Designing a minibinder against serine acetyltransferase

The target is a bacterial serine acetyltransferase, an enzyme of cysteine biosynthesis.

Target sequence, which may be one domain of the protein: MLDAYRLYFIARNQYLKRNFRIAKIITKINNLVHNSNIPHTAQIGENSSFGYGGIGVVLHKNCIIGKKCVIGQGCTIGGRAGHGGPPVIGDNVYIGPGARLLGDFKIGNNVVIGANAVVIKDVPDNSVVGGVPARILGTDPSRYLKIE

Starting binder, a helical miniprotein of 94 residues: SLEEKKEQILQNERLKKMISEAGNTEKLKEAIQEVMLFMVELLDEGAFTPEDKKVFAKHLESLRKQIEKNKEAGGNVSAAEKLYKLVVELYESN

Folding the sequences together gives this model.
């Protein structure tokens, strides 16, 4: 199975080289193969990955996701009507399956977002959040993440 | 480099074998995906030459024939055809 991040990365490199048609086609192939919407215009940092090949993942065309993030299957990262977006996401963030990150806010570094959480406001560094709407459940993500 | 050319030759021989052995829809989709992946890797490295384009034309023709064989044998090739068309579009963009 082709890796969804690998194809995204190649499509984005073509896009940055101004090979727009090639980038678009590779993105279409990636989305078809993985049943996803992972645009080459999104910025996703190095060593990030998609759970289960990114099945059901929908990313805003302008989203910014840092390094070493895990993006769970079925996640949505986008805008929120009347509130703008998409959010900006830091490094070393675990985004649990089915989570919704909606609006114009910042998620810090070393954050764990629980499965099916609905995040609509800022999340500080070194936080564990969950629920609908999401709230801080703890401040020690080391049980879930490697923290350097 | 000479090492890179040796790797390309081996990979192209692997692809030829995969295509010729694609006797069902799942193997057919796998073969199409592997042809696409190799083309994408060469494009990403800036290593896609006119000679590579000739080799990939042969791969695509062989894939087309295997799609027809699977269809004639009663296989449901619609997913493979959709992917194949995108891979042809990628090929034609170079």
């Amino acid at each position: 199975m082709l890796d969804a991040y690998r194809l995204y990365f190649i499509a984005r490199n073509q896009y940055l080289k101004r090979n727009f048609r090639i980038a678009k086609i590779i993105t279409k192939i990636n989305n078809l193969v993985h049943n996803s919407n992972i645009p080459h215009t999104a910025q996703i940092g190095e060593n990030s990955s998609f759970g289960y090949g990114g099945i059901g993942v929908v990313l805003h065309k302008n989203c910014i996701i840092g390094k070493k993030c895990v993006i769970g299957q079925g996640c949505t990262i986008g805008g929120r009507a009347g509130h703008g977006g998409p959010p900006v996401i830091g490094d070393n963030v675990y985004i649990g399956p089915g989570a919704r990150l909606l609006g114009d806010f910042k998620i810090g570094n070393n954050v764990v977002i629980g499965a099916n959480a609905v995040v609509i406001k800022d999340v500080p560094d070194n936080s564990v959040v969950g629920g609908v709407p999401a709230r801080i459940l703890g401040t020690d993500p080391s049980r879930y993440l490697k923290i350097e | 480099s000479l090492e890179e050319k040796k790797e390309q030759i081996l990979q192209n021989e692997r692809l030829k074998k995969m295509i010729s052995e694609a006797g069902n829809t799942e193997k057919l989709k796998e073969a199409i995906q592997e042809v696409m992946l190799f083309m994408v890797e060469l494009l990403d490295e800036g290593a896609f030459t006119p000679e590579d384009k000739k080799v990939f034309a042969k791969h695509l023709e062989s894939l087309r024939k295997q799609i027809e064989k699977n269809k004639e044998a009663g296989g449901n090739v619609s997913a493979a055809e959709k992917l194949y068309k995108l891979v042809v579009e990628l090929y034609e963009s170079n």

The site on the target is mostly helical. It includes nonpolar L7, I10, I22, I25, I26, I29, L32 and V33, with L2 in a loop, alongside polar N13 and Q14 and positively charged R6, K17, R21 and K28. The binder faces it with its second and fourth helices. Every structure and outcome here is computed, not measured. Each mutant is made from the best design so far and compared with it.

Would L86K hurt how this binder sticks to the target? Yes, it's predicted to hurt badly. L86, in the binder's fourth helix, rests against target K28 and I29, and with lysine there no reliable bound arrangement emerges. A positive charge is probably a poor neighbour for both another lysine and a nonpolar isoleucine.

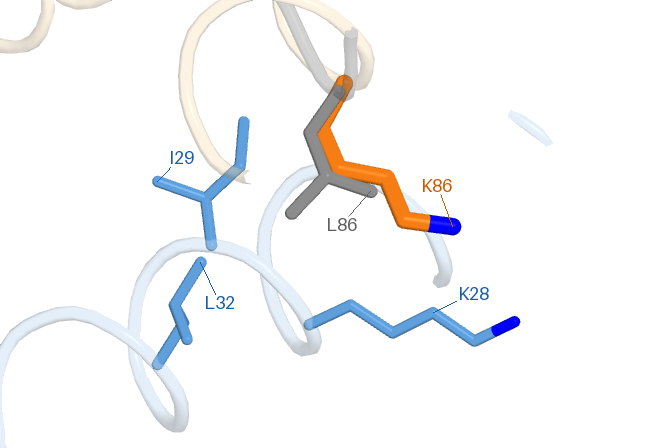
L86K with target K28, I29 and L32, showing the old side chain in gray, the new one in orange and target residues in blue. These views use one predicted model apiece and draw its polar contacts as dashes; the text follows the consensus of the predictions, so the two can differ.

D44E/E89I would impair recognition of the target: true? True, predicted recognition is greatly impaired. Binder D44, in the second helix, touches target I10, hydrogen-bonds to N13 and makes a backbone hydrogen bond with K17, while binder E89, in the fourth helix, only grazes target I25. The mutant cannot be placed with confidence. The longer glutamate may misalign those hydrogen bonds, though either substitution could be responsible.

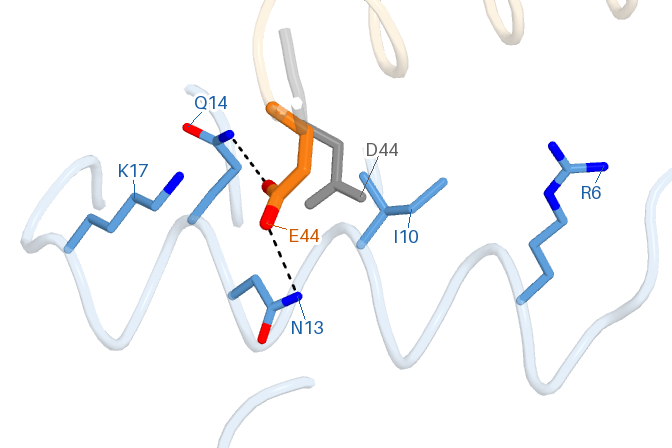
D44E with target R6, I10, N13, Q14 and K17.

Does L86A/E89R raise, lower or preserve binding? It lowers predicted binding sharply, leaving no dependable model of the complex. Alanine is probably too short to replace the leucine against target K28 and I29. Arginine also reverses the binder's charge near target I25, at a site already rich in positive residues, so both changes may contribute.

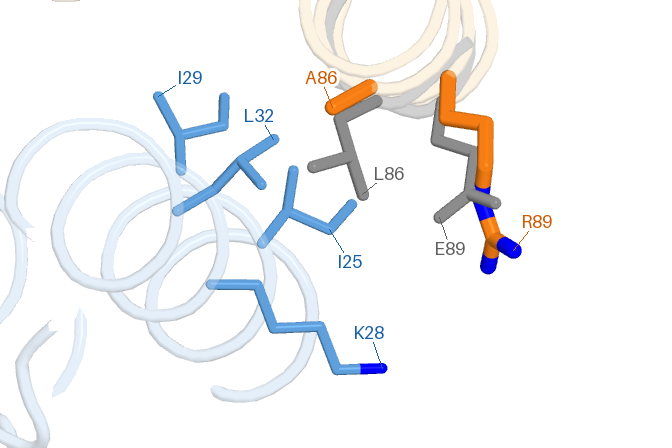
L86A/E89R with target I25, K28, I29 and L32.

Would S93H weaken the binder's hold? Yes, it's predicted to. Binder S93, near the end of the fourth helix, hydrogen-bonds to target R21. Histidine keeps a hydrogen bond and also leans on that arginine, while binder E89 settles against target I25. These contacts don't explain the loss, but they show that more touching need not mean a better design.

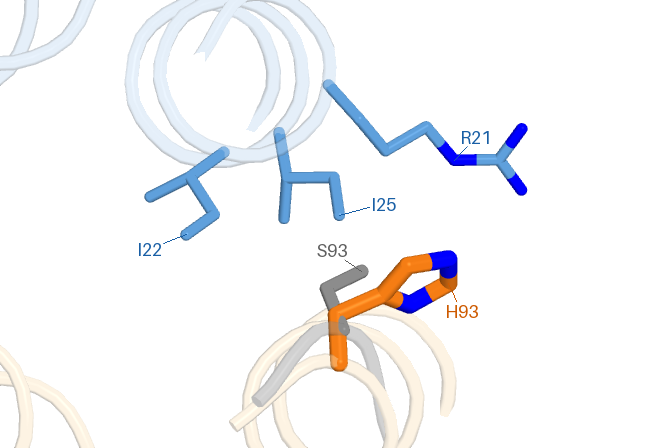
S93H with target R21, I22 and I25.

Is it true that L43F/L90V would impair recognition? It is, and the modelled loss is large. Binder L43, in the second helix, just brushes target Q14, whereas binder L90, in the fourth, sits against target I25. The mutant's placement is uncertain. Valine has less reach and suits helices less well than leucine, but the bulky phenylalanine could also be at fault.

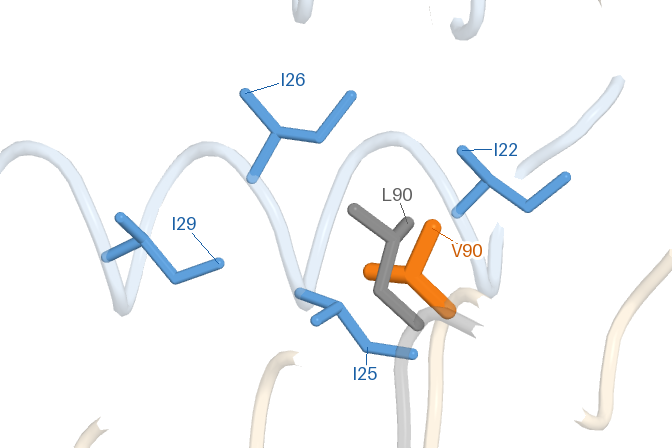
L90V with target I22, I25, I26 and I29.

Does F56I raise, lower or preserve binding? It is predicted to roughly preserve it. Position 56 lies in the binder's third helix, where neither side chain keeps in contact with the target, so one nonpolar residue can apparently stand in for another. The substitution is not kept.

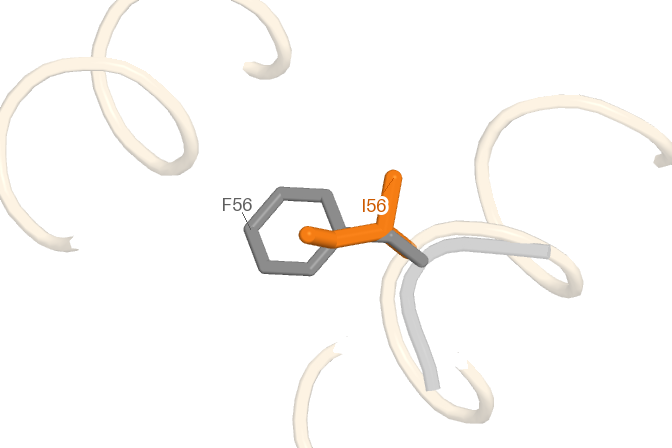
F56I, with no target residue close enough to be drawn.

Would L90G hurt how the binder sticks? Yes, it's predicted to hurt a great deal. Glycine removes the side chain that meets target I25, and no convincing complex remains. This lone substitution shows that binder position 90 matters, probably through nonpolar packing, though glycine may also loosen the helix.

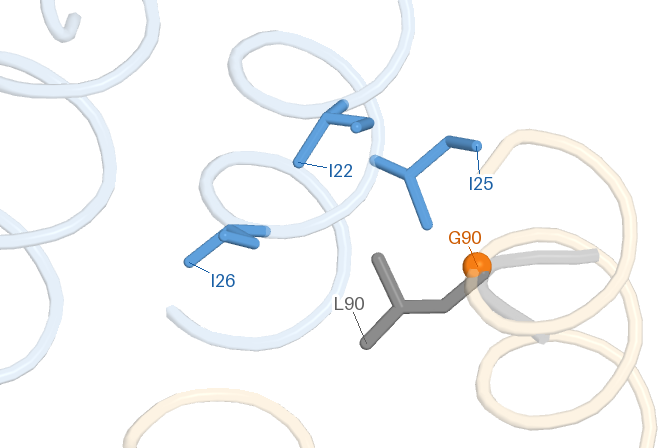
L90G, laid onto the earlier design's pose, with target I22, I25 and I26.

L86A/L90F would impair recognition: true? True, computed recognition falls steeply. The binder leucines that meet target K28, I29 and I25 are both replaced, and the mutant finds no trustworthy position. A larger residue at 90 apparently fails to make up for a smaller one at 86, although phenylalanine's own effect cannot be separated out.

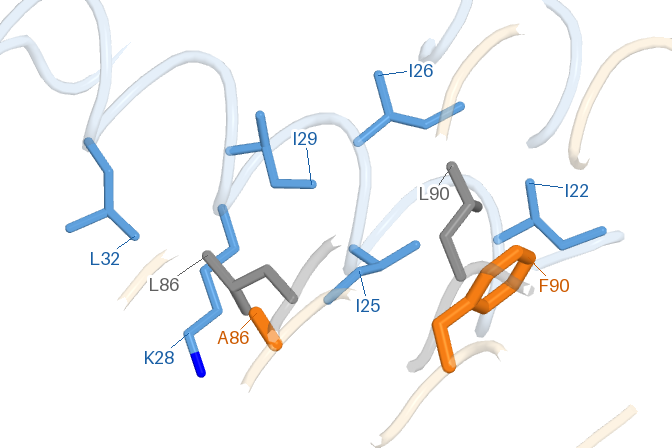
L86A/L90F with target I22, I25, I26, K28, I29 and L32.

Does K82Y/L86E raise, lower or preserve binding? It greatly lowers predicted binding. Beforehand, binder K82 lies against target L32, one helical turn from binder L86; afterwards, the interface cannot be reliably modelled. Glutamate might complement target K28, but it would put a charge against I29. The tyrosine clouds the reading, yet poor results with lysine, alanine and glutamate suggest that position 86 needs nonpolar bulk. The starting binder remains the best design so far.

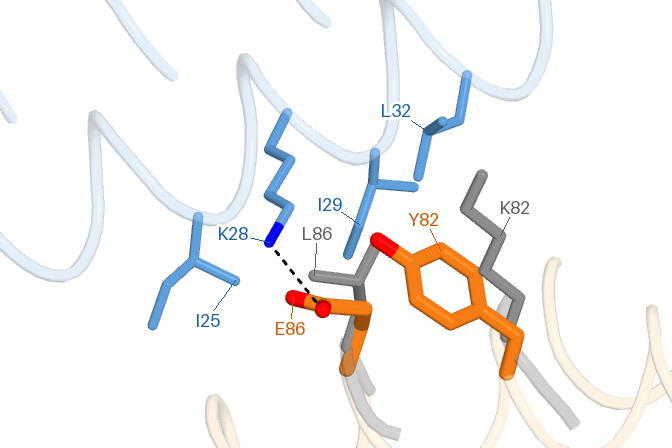
K82Y/L86E with target I25, K28, I29 and L32.

Would E41I/P50E hurt the binder's grip? No, it's predicted to help, actually. Binder E41, in the second helix, only skims target R6, and the isoleucine makes no lasting target contact in this model. Neither does proline or glutamate at position 50, in the third helix. Elsewhere, binder E89 gains packing against target I25. The benefit may be indirect and cannot be assigned to either substitution. Both are carried forward.

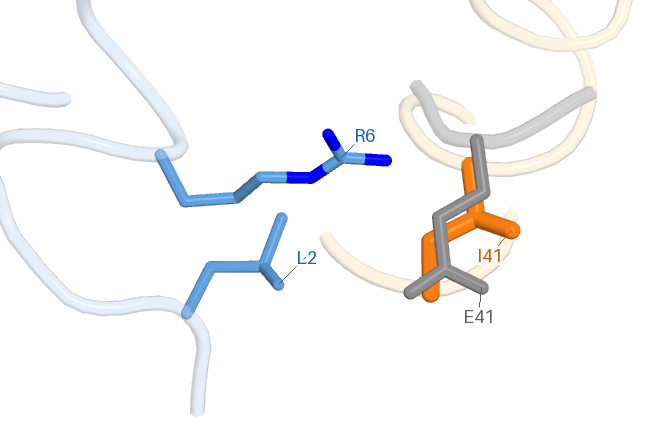
E41I with target L2 and R6.

Is it true that F48Y would impair recognition? Not true; predicted recognition improves. This binder loop position has no persistent target contact with or without tyrosine's hydroxyl, and binder L90 even loses a contact with target I26. The contacts leave the gain unexplained. F48Y joins E41I/P50E in the best design so far.

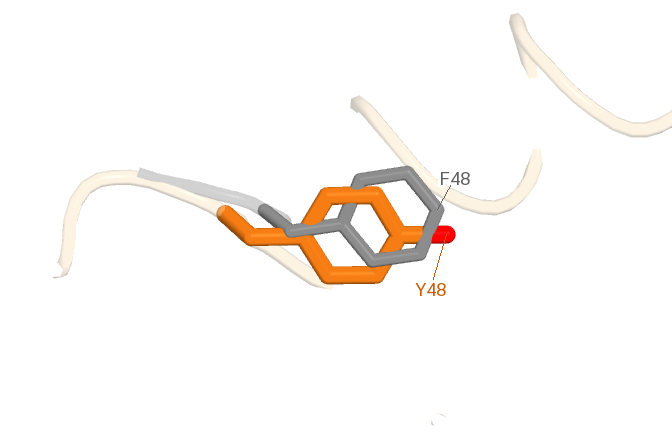
F48Y, with no target residue near enough to be drawn.

Does M36F/V40A raise, lower or preserve binding? It lowers predicted binding. In the binder's second helix, M36 nestles against target L7 and I29, and V40 against target I10 and I26. The phenylalanine instead meets target L2 and V33, the alanine holds no steady contact, and binder E89 loses a salt bridge with target R21. Shrinking the valine may leave nonpolar surface uncovered and let the binder shift, though neither change is tested alone. The pair is dropped.

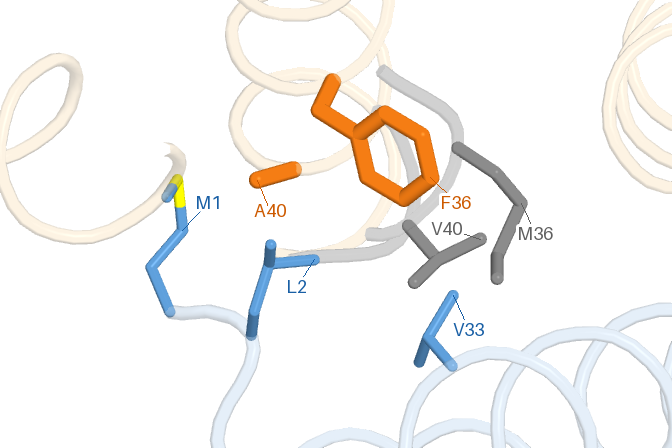
M36F/V40A, with the old binder laid onto the new pose, beside target M1, L2 and V33.

Would D44L/S93Q hurt how the binder sticks? Yes, it's predicted to hurt severely, with no credible bound arrangement. Leucine cannot make the side-chain hydrogen bonds available to binder D44, which bonds to target N13 beside I10. Glutamine is longer than the serine that bonds to and rests on target R21. Disturbing either polar contact could account for the loss.

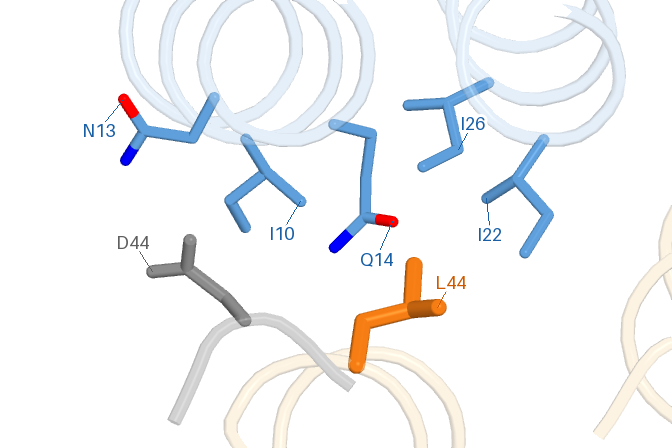
D44L with target I10, N13, Q14, I22 and I26.

K82M/S93Q would impair recognition: true? True, and by a wide predicted margin. Methionine lies against target L32 as lysine does, while glutamine still touches target R21 but loses serine's hydrogen bond. New packing of binder L83 on target I29 and binder L90 on target I22 does not compensate. S93Q is the likelier culprit, since both mutants carrying it fare badly. Because histidine keeps the bond and still does worse, small size may matter here too.

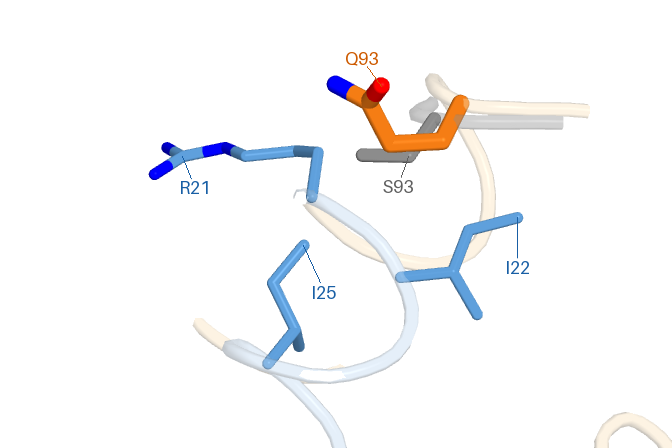
S93Q with target R21, I22 and I25.

Does M36F/Y91F raise, lower or preserve binding? It raises predicted binding. Binder F36 keeps methionine's contacts with target L7 and I29 and adds L2 and I26, while binder L90 gains target I22 and I26. Position 91, in the binder's fourth helix, has no steady target contact either way. The broad ring plausibly fills this nonpolar patch well when V40 is present, but Y91F may share the credit. Both are kept.

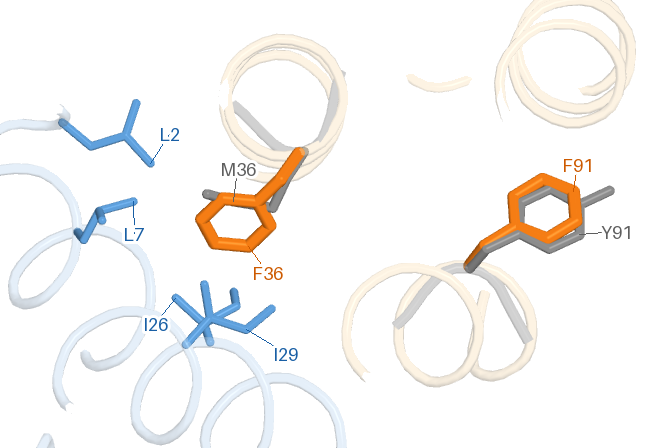
M36F/Y91F with target L2, L7, I26 and I29.

The best design overall carries M36F/E41I/F48Y/P50E/Y91F. It is predicted to be far better than the start, with a confidently modelled interface.

Final sequence: SLEEKKEQILQNERLKKMISEAGNTEKLKEAIQEVFLFMVILLDEGAYTEEDKKVFAKHLESLRKQIEKNKEAGGNVSAAEKLYKLVVELFESN

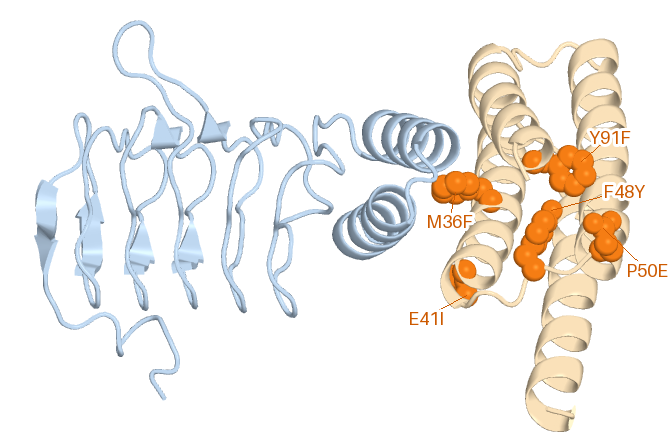
The whole final complex, with the target in pale blue, the binder in pale orange and side chains that differ from the start as orange spheres.

What does this target want from a binder? The predictions favor a nonpolar face built from two helices. In the final binder's second helix, F36 covers target L2, L7, I26 and I29, and V40 covers I10 and I26, supported by binder Q33, L37 and I41 against target V33, L2 and R6 respectively. In the fourth helix, leucine is favored at 86, against target I29, and at 90, against target I22, I25 and I26. Binder K82 and L83 add packing on target L32 and I29.

Around that face, the predictions favor keeping the polar partners: binder D44 for target N13, and binder E89 and the small S93 for target R21. They argue against charge at 86 and, mostly from paired substitutions, against shrinking 40, 86 or 90 and enlarging 44 or 93. Changes away from the target can help, as F48Y does, even when no new contact explains why.